# A minibinder against an AsnC/Lrp ligand-binding domain

The surface covered by this binder comprised a helix, an exposed β-strand and the loop following that strand. It belonged to a transcription regulator AsnC/Lrp ligand binding domain-containing protein from the TACK group.

Target sequence: MRAYVMLTTKPGTSMEVLKYIKEVCSLEGVVQADSVFGRFDAIVVVEVPSLEKLSEVVYKVIEKVPNVIHTETAIVLTGFKSEK

Starting binder, 86 residues: GSSGAKSAAQRERERRFPIFKRNMVNLQKDLEKIAAKLRALGVLSKKQMRQLQREADRAAAKYPPAFPNQRIPVVVEAKEADDEDQ

This is the structural model for those sequences.
Amino acid sequence: MRAYVMLTTKPGTSMEVLKYIKEVCSLEGVVQADSVFGRFDAIVVVEVPSLEKLSEVVYKVIEKVPNVIHTETAIVLTGFKSEK
Amino acid sequence: GSSGAKSAAQRERERRFPIFKRNMVNLQKDLEKIAAKLRALGVLSKKQMRQLQREADRAAAKYPPAFPNQRIPVVVEAKEADDEDQ
Repeated sequence: MRAYVMLTTKPGTSMEVLKYIKEVCSLEGVVQADSVFGRFDAIVVVEVPSLEKLSEVVYKVIEKVPNVIHTETAIVLTGFKSEK
Repeated sequence: GSSGAKSAAQRERERRFPIFKRNMVNLQKDLEKIAAKLRALGVLSKKQMRQLQREADRAAAKYPPAFPNQRIPVVVEAKEADDEDQ
């Protein structure tokens, strides 16, 4: 399944946060990360097998990235698949 | 090892995380029902999209955020049916 994790970072740190995420967190289901301009400072795309795993990635990995203040996670319904 | 080495704030976060995790397991079960409707329809009208989005929002609302400044909205994403004739 797929989710978008929107991040609020400390001012001026969004590129540093993205670099950290791309280099350190890519093995935790992070497939893309972009710096953005607007209400959020970065958007991270995560692909995980379940919402249980998503909670672990958000809580244990993404929220522990230096300079991350807040997260908002949008769950994408079309990413839900039954096992064959 | 000592479980008392952690701060009170860290202990509170650790207490809340199992609740967050359980809420996500339960939310997935609710969302799987909505996702089955979405798969059965294939291509959705704007009205059907809004209906499924409202169902998804209601499912998410059953599980309040476990942490401050956390939001977990659910987005219905489907094949485009946004057909506007001039």

The binder's first helix lay across target residues L51, E52, S55, E56 and Y59 and reached L77 and F80, while its strand paired with the target's from T73 to L77. All structures and outcomes here were computed, and none was measured in a lab. Each variant was made from, and compared with, the best design so far, called the incumbent. Mutations always refer to the binder.

## The helix face and the paired strand

The combination F17Y, N69H and V74W was predicted to weaken binding greatly. In the incumbent, binder F17 rested against target S55, E56, Y59 and K60, N69 grazed target T71, and V74 lay on target I75 and L77. The variant could not be placed reliably, so no single mutation could be blamed.

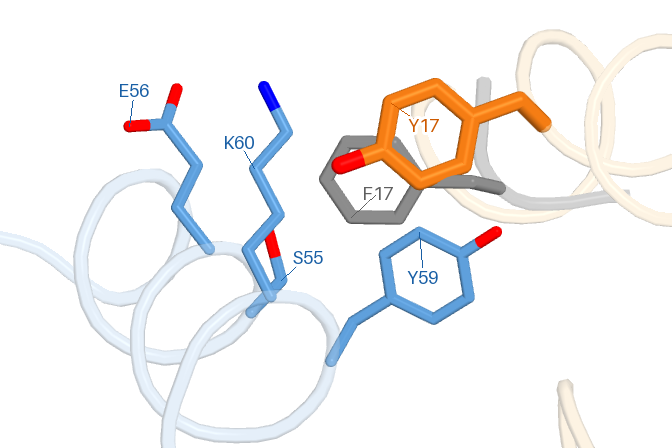
F17Y is shown near target S55, E56, Y59 and K60 on the earlier design's pose, with the old side chain gray, the new one orange and target residues blue. Throughout, dashed lines are the polar contacts of just the one model drawn; the discussion ignores those that don't recur across predictions.

F17H alone was predicted to destabilize the complex. Of the phenylalanine's partners, histidine kept only target K60, and binder R13 lost its salt bridge to target E63. The smaller, more polar ring probably covered the target helix less well.

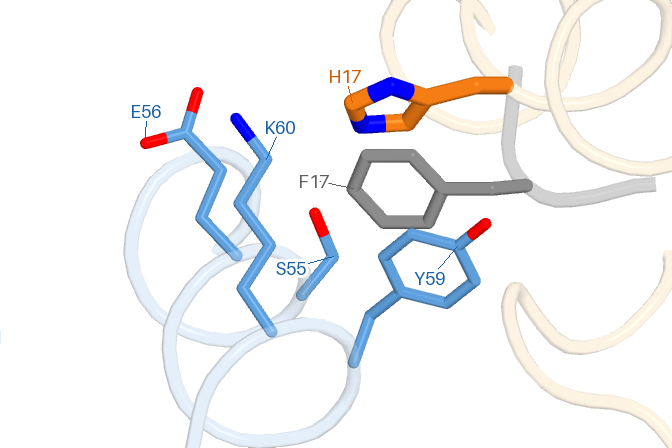
F17H is shown with target S55, E56, Y59 and K60.

Together, Q28E, I72V and K79E were predicted to strengthen binding, and this variant became the incumbent. Binder E28 kept the glutamine's contacts with target M1, S50 and L51, including a hydrogen bond to the L51 backbone. On the binder strand, V72 still met target T73 and I75, while loop position 79 had no lasting partner before or after. Binder L38 gained contact with target G79, but these small differences did not clearly explain the gain.

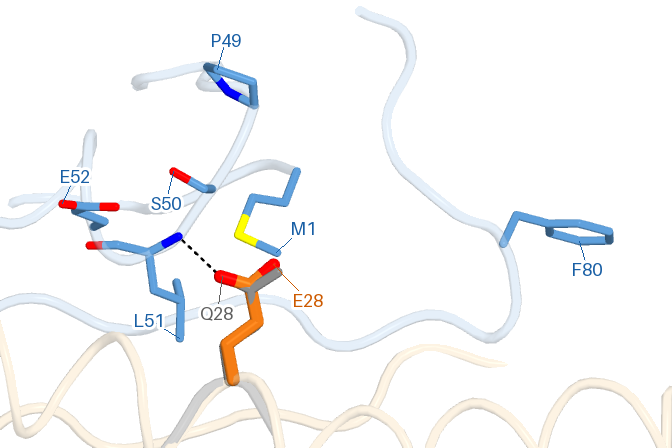
Q28E is shown among target M1, S50, L51 and their neighbours.

A variant carrying F17Y, I34R and V76F was predicted to destabilize the complex severely, and had no dependable pose. Binder I34 had leaned on target L77, which V76 also brushed, so added charge or bulk beside that leucine may have been unwelcome. F17Y was again a suspect, but was never tested alone.

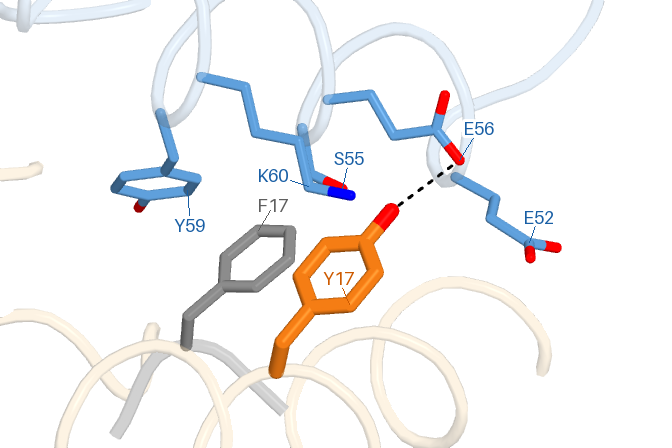
F17Y is shown beside target E52, S55, E56, Y59 and K60.

K21Y, E28L and L31V, all in the first helix, were predicted to weaken binding sharply. Binder K21 had formed salt bridges with target E52 and E56, E28 had hydrogen-bonded to the target L51 backbone, and L31 had touched target L77. Tyrosine lacks the charge and leucine the polar side chain for those bonds, though without a reliable pose the cause stayed uncertain.

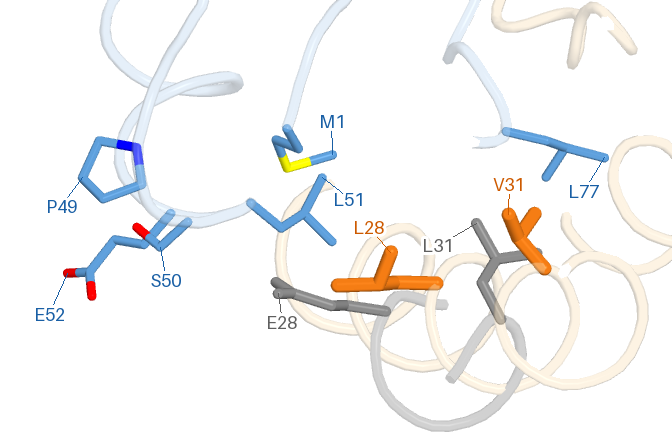
E28L and L31V are shown with target M1, S50, L51 and L77.

With F20M, V76I and E77A, the prediction was a strongly destabilized complex. Binder M20 still met target S55, and I76 sat more firmly on target L77. Just past the binder strand, alanine gave up E77's salt bridge to target R2 and its backbone pairing with target L77, bonding to T78 instead. Binder M24 also left target S55. These losses apparently outweighed new contacts with target F80.

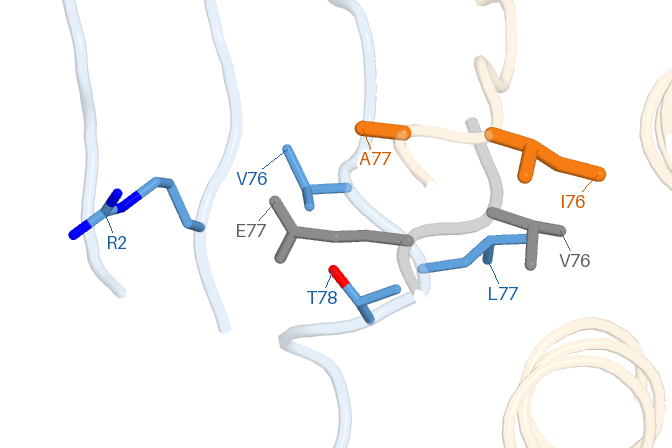
E77A and V76I are shown near target R2, V76, L77 and T78.

On its own, K21Y was predicted to weaken binding greatly, again leaving no trustworthy pose. This mutation could therefore have accounted for the earlier triple's result. The likely reason was the loss of a positive charge facing target E52 and E56, although the ring's bulk may have contributed.

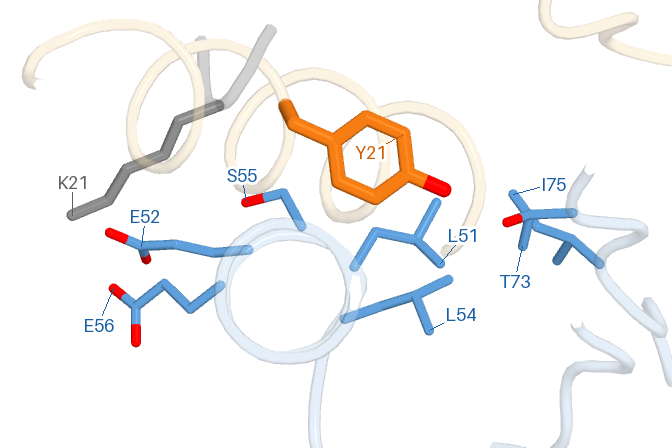
K21Y is laid onto the earlier design's pose, near target E52, S55 and E56.

## The strand edge and the adjoining helix

P73R was predicted to strengthen binding greatly and was carried forward. In the binder strand, proline had touched target A74 and paired with the I75 backbone. Arginine kept both, adding a backbone hydrogen bond to target T73 and a salt bridge to target E72. Proline has no backbone NH to donate, so the mutation probably improved strand pairing as well as charge matching. Binder N69 also gained hydrogen bonds to target I69 and H70, and F20 reached target V58, although the start of the binder helix lost some contacts.

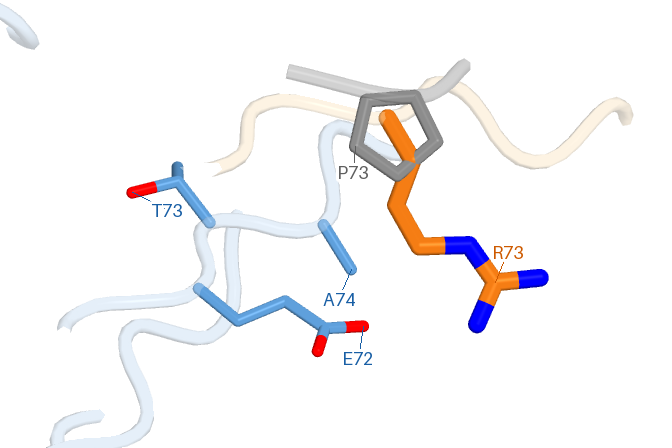
P73R is shown opposite target E72, T73 and A74.

The set V25E, E28K and R73N was predicted to weaken binding. Binder N73 preserved the backbone pairing but offered target E72 a hydrogen bond in place of the salt bridge. In the binder helix, E25 lost contact with target E52, perhaps through charge repulsion, and K28 lost the hydrogen bond to target L51. Binder K21 also parted from target E56. Any of these could have mattered.

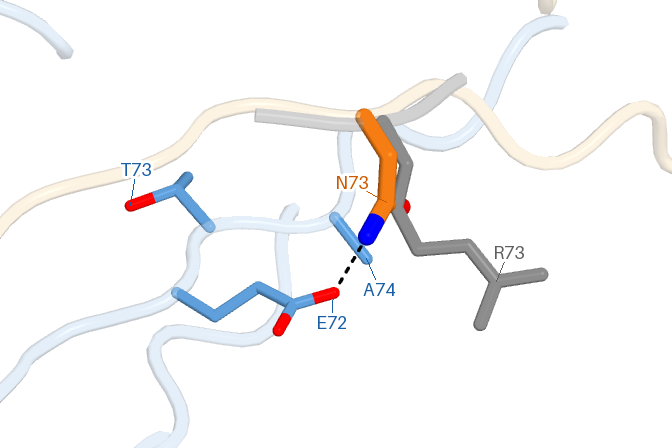
R73N is shown with target E72, T73 and A74.

The single mutation F20I was predicted to destabilize the complex substantially. The phenylalanine had spanned target S55 and V58, whereas isoleucine only skimmed S55, and nearby binder M24 lost that serine too. A shorter, β-branched side chain seemed unable to fill the space between the helices.

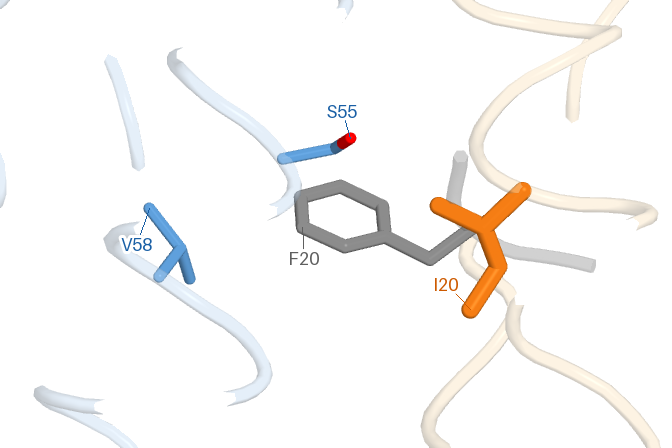
F20I is shown against target S55 and V58.

Combining R13Y, F20I and K21I was likewise predicted to weaken binding by a wide margin. Where R13 had made only glancing contact, Y13 hydrogen-bonded to the target Y59 backbone and rested on Y59 and K64. However, binder I20 moved from target S55 and V58 to Y59, and I21 touched target E52 without the lysine's salt bridges. The new contacts evidently did not compensate.

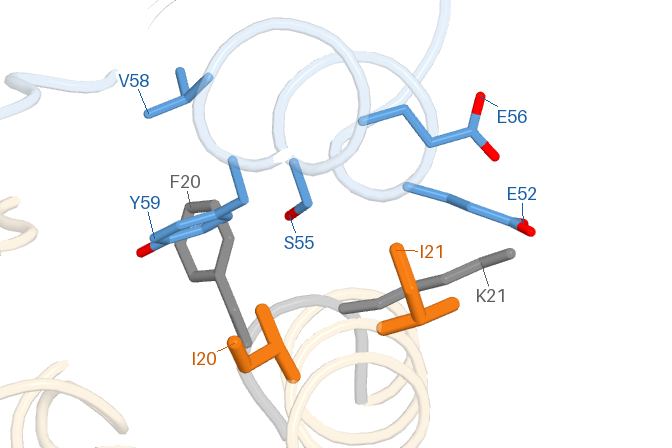
K21I and F20I are shown with target E52, S55, E56, V58 and Y59.

## Around target L77 and F80

M24Y, R39S and V74E were jointly predicted to destabilize the complex severely, and no credible pose emerged. Binder M24 had sat on target L51 and S55, R39 had hydrogen-bonded to the target G79 backbone, and V74 had covered target I75 and L77. Crowding by tyrosine, serine's short reach and a charge on a hydrophobic patch were all plausible causes.

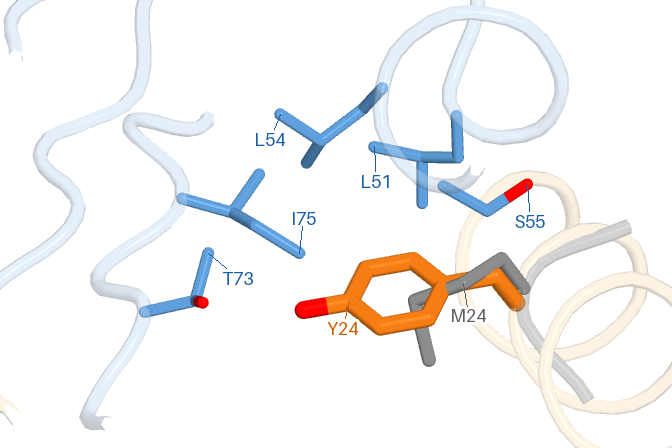
M24Y is laid onto the earlier design's pose, near target L51, L54, S55, T73 and I75.

Much weaker binding was predicted for F17W, R39W and V74L. The binder shifted: W17 retained only target E56, L74 kept target I75 but lost L77, and W39 traded the bond to target G79 for contact with T78 and S82. Binder F20 also lost target V58. The bulkier side chains may have displaced the binder, but their effects were not separated.

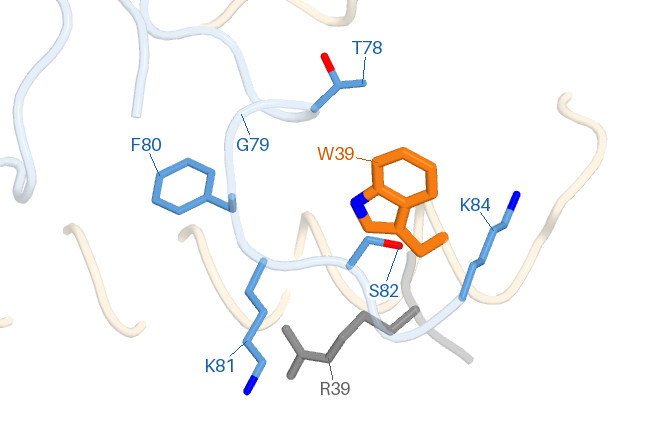
R39W is shown along the target loop, including T78, G79, F80 and S82.

P18A, L38Y and A60V were predicted to stabilize the complex, giving a new incumbent. Late in the first helix, Y38 settled on target F80, whereas leucine had contacted target L77, T78 and G79. Binder A35 gained target L77 and F80, and R39 bonded to the target T78 backbone, while binder L31 and I34 left L77. Aromatic packing may have helped. So might removing a proline from the helix, although positions 18 and 60 made no consistent target contact before or after.

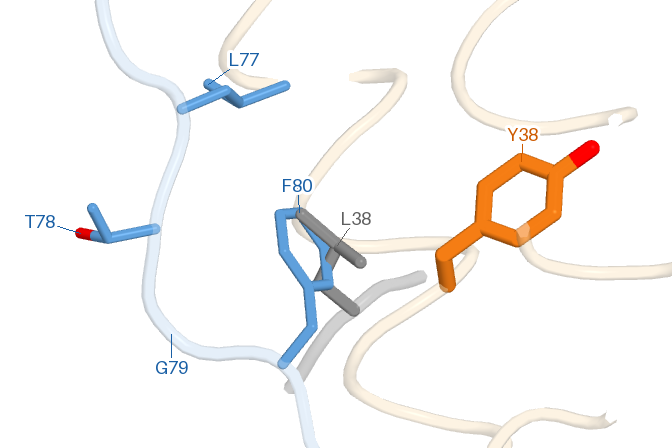
L38Y is shown with target L77, T78, G79 and F80.

## The tails and the interface rim

D85W was predicted to leave binding essentially unchanged, and the incumbent stayed. Near the binder's C-terminus, the aspartate had formed a salt bridge with target K81, while tryptophan found no stable partner. That peripheral bridge probably contributed little.

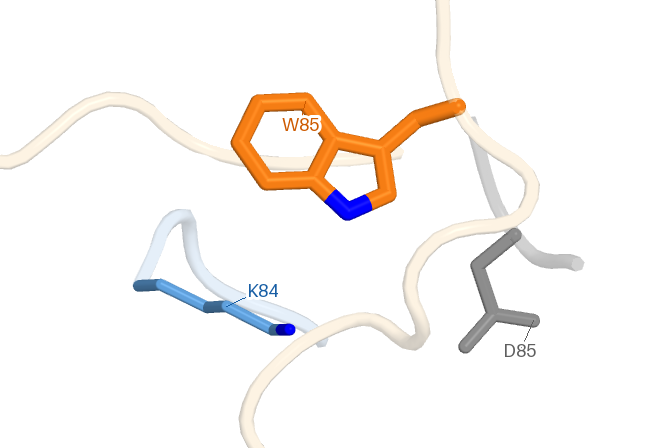
D85W is shown near target K84, with the old binder laid onto the new pose.

For E14F, R73K and E79N, predicted stability was about the same, and none was kept. Binder K73 preserved the salt bridge to target E72 and the strand pairing, suggesting that either positive residue could serve. Binder position 14 still only brushed target Y59. Position 79 held target F80 and S82 through its backbone, which asparagine also did.

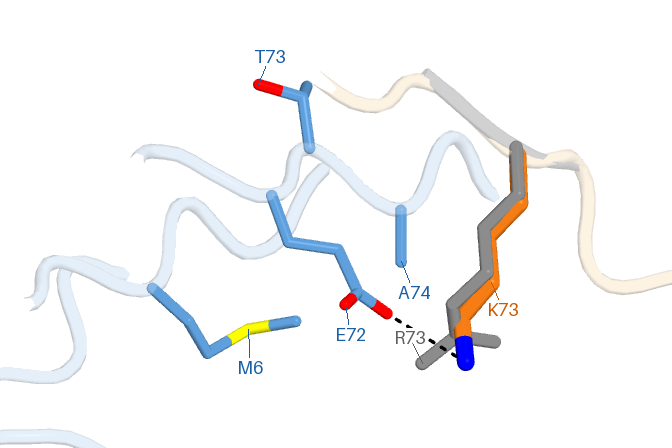
R73K is shown with target M6, E72, T73 and A74.

V25Y, Y38F and E80W made no appreciable difference to predicted binding and were not adopted. Binder F38 stayed on target F80, suggesting that the tyrosine hydroxyl was dispensable. Y25 touched target E52 more lightly than valine had, and binder W80 added target E83 to the existing contact with K84.

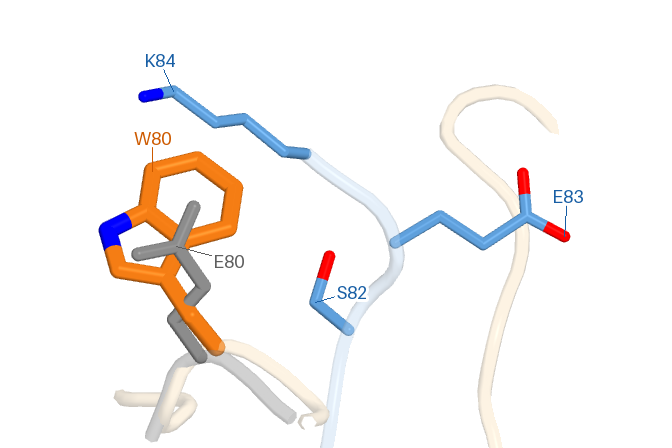
E80W is shown beside target S82, E83 and K84.

## The whole interface

The best design overall carried P18A, Q28E, L38Y, A60V, I72V, P73R and K79E. It was predicted to bind much more strongly than the starting binder, with a confidently modelled interface.

Final binder: GSSGAKSAAQRERERRFAIFKRNMVNLEKDLEKIAAKYRALGVLSKKQMRQLQREADRAVAKYPPAFPNQRVRVVVEAEEADDEDQ

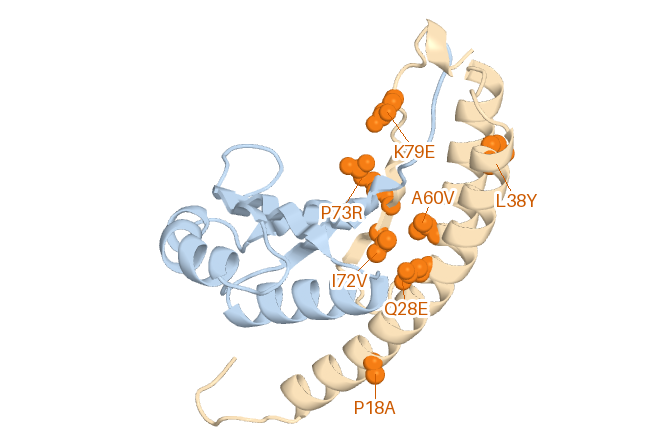
The final complex is shown with the target pale blue, the binder pale orange and side chains that differ from the start as orange spheres.

Against the target helix, the predictions favored phenylalanine at binder positions 17 and 20, and lysine at 21 facing target E52 and E56. Along the target strand, they favored continuous backbone pairing, with arginine or lysine at binder position 73 opposite target E72. Less direct evidence, from combined mutations, supported an aromatic residue at binder position 38 against target F80, along with binder M24, a hydrogen-bond acceptor at 28, valine at 74 and an acidic residue at 77 facing target R2.

The predictions disfavored proline at binder position 73, histidine at 17, isoleucine at 20 and loss of the positive charge at 21. Larger rings at 17 and extra bulk or charge at 74 also appeared worth avoiding, though they were tested only alongside other mutations.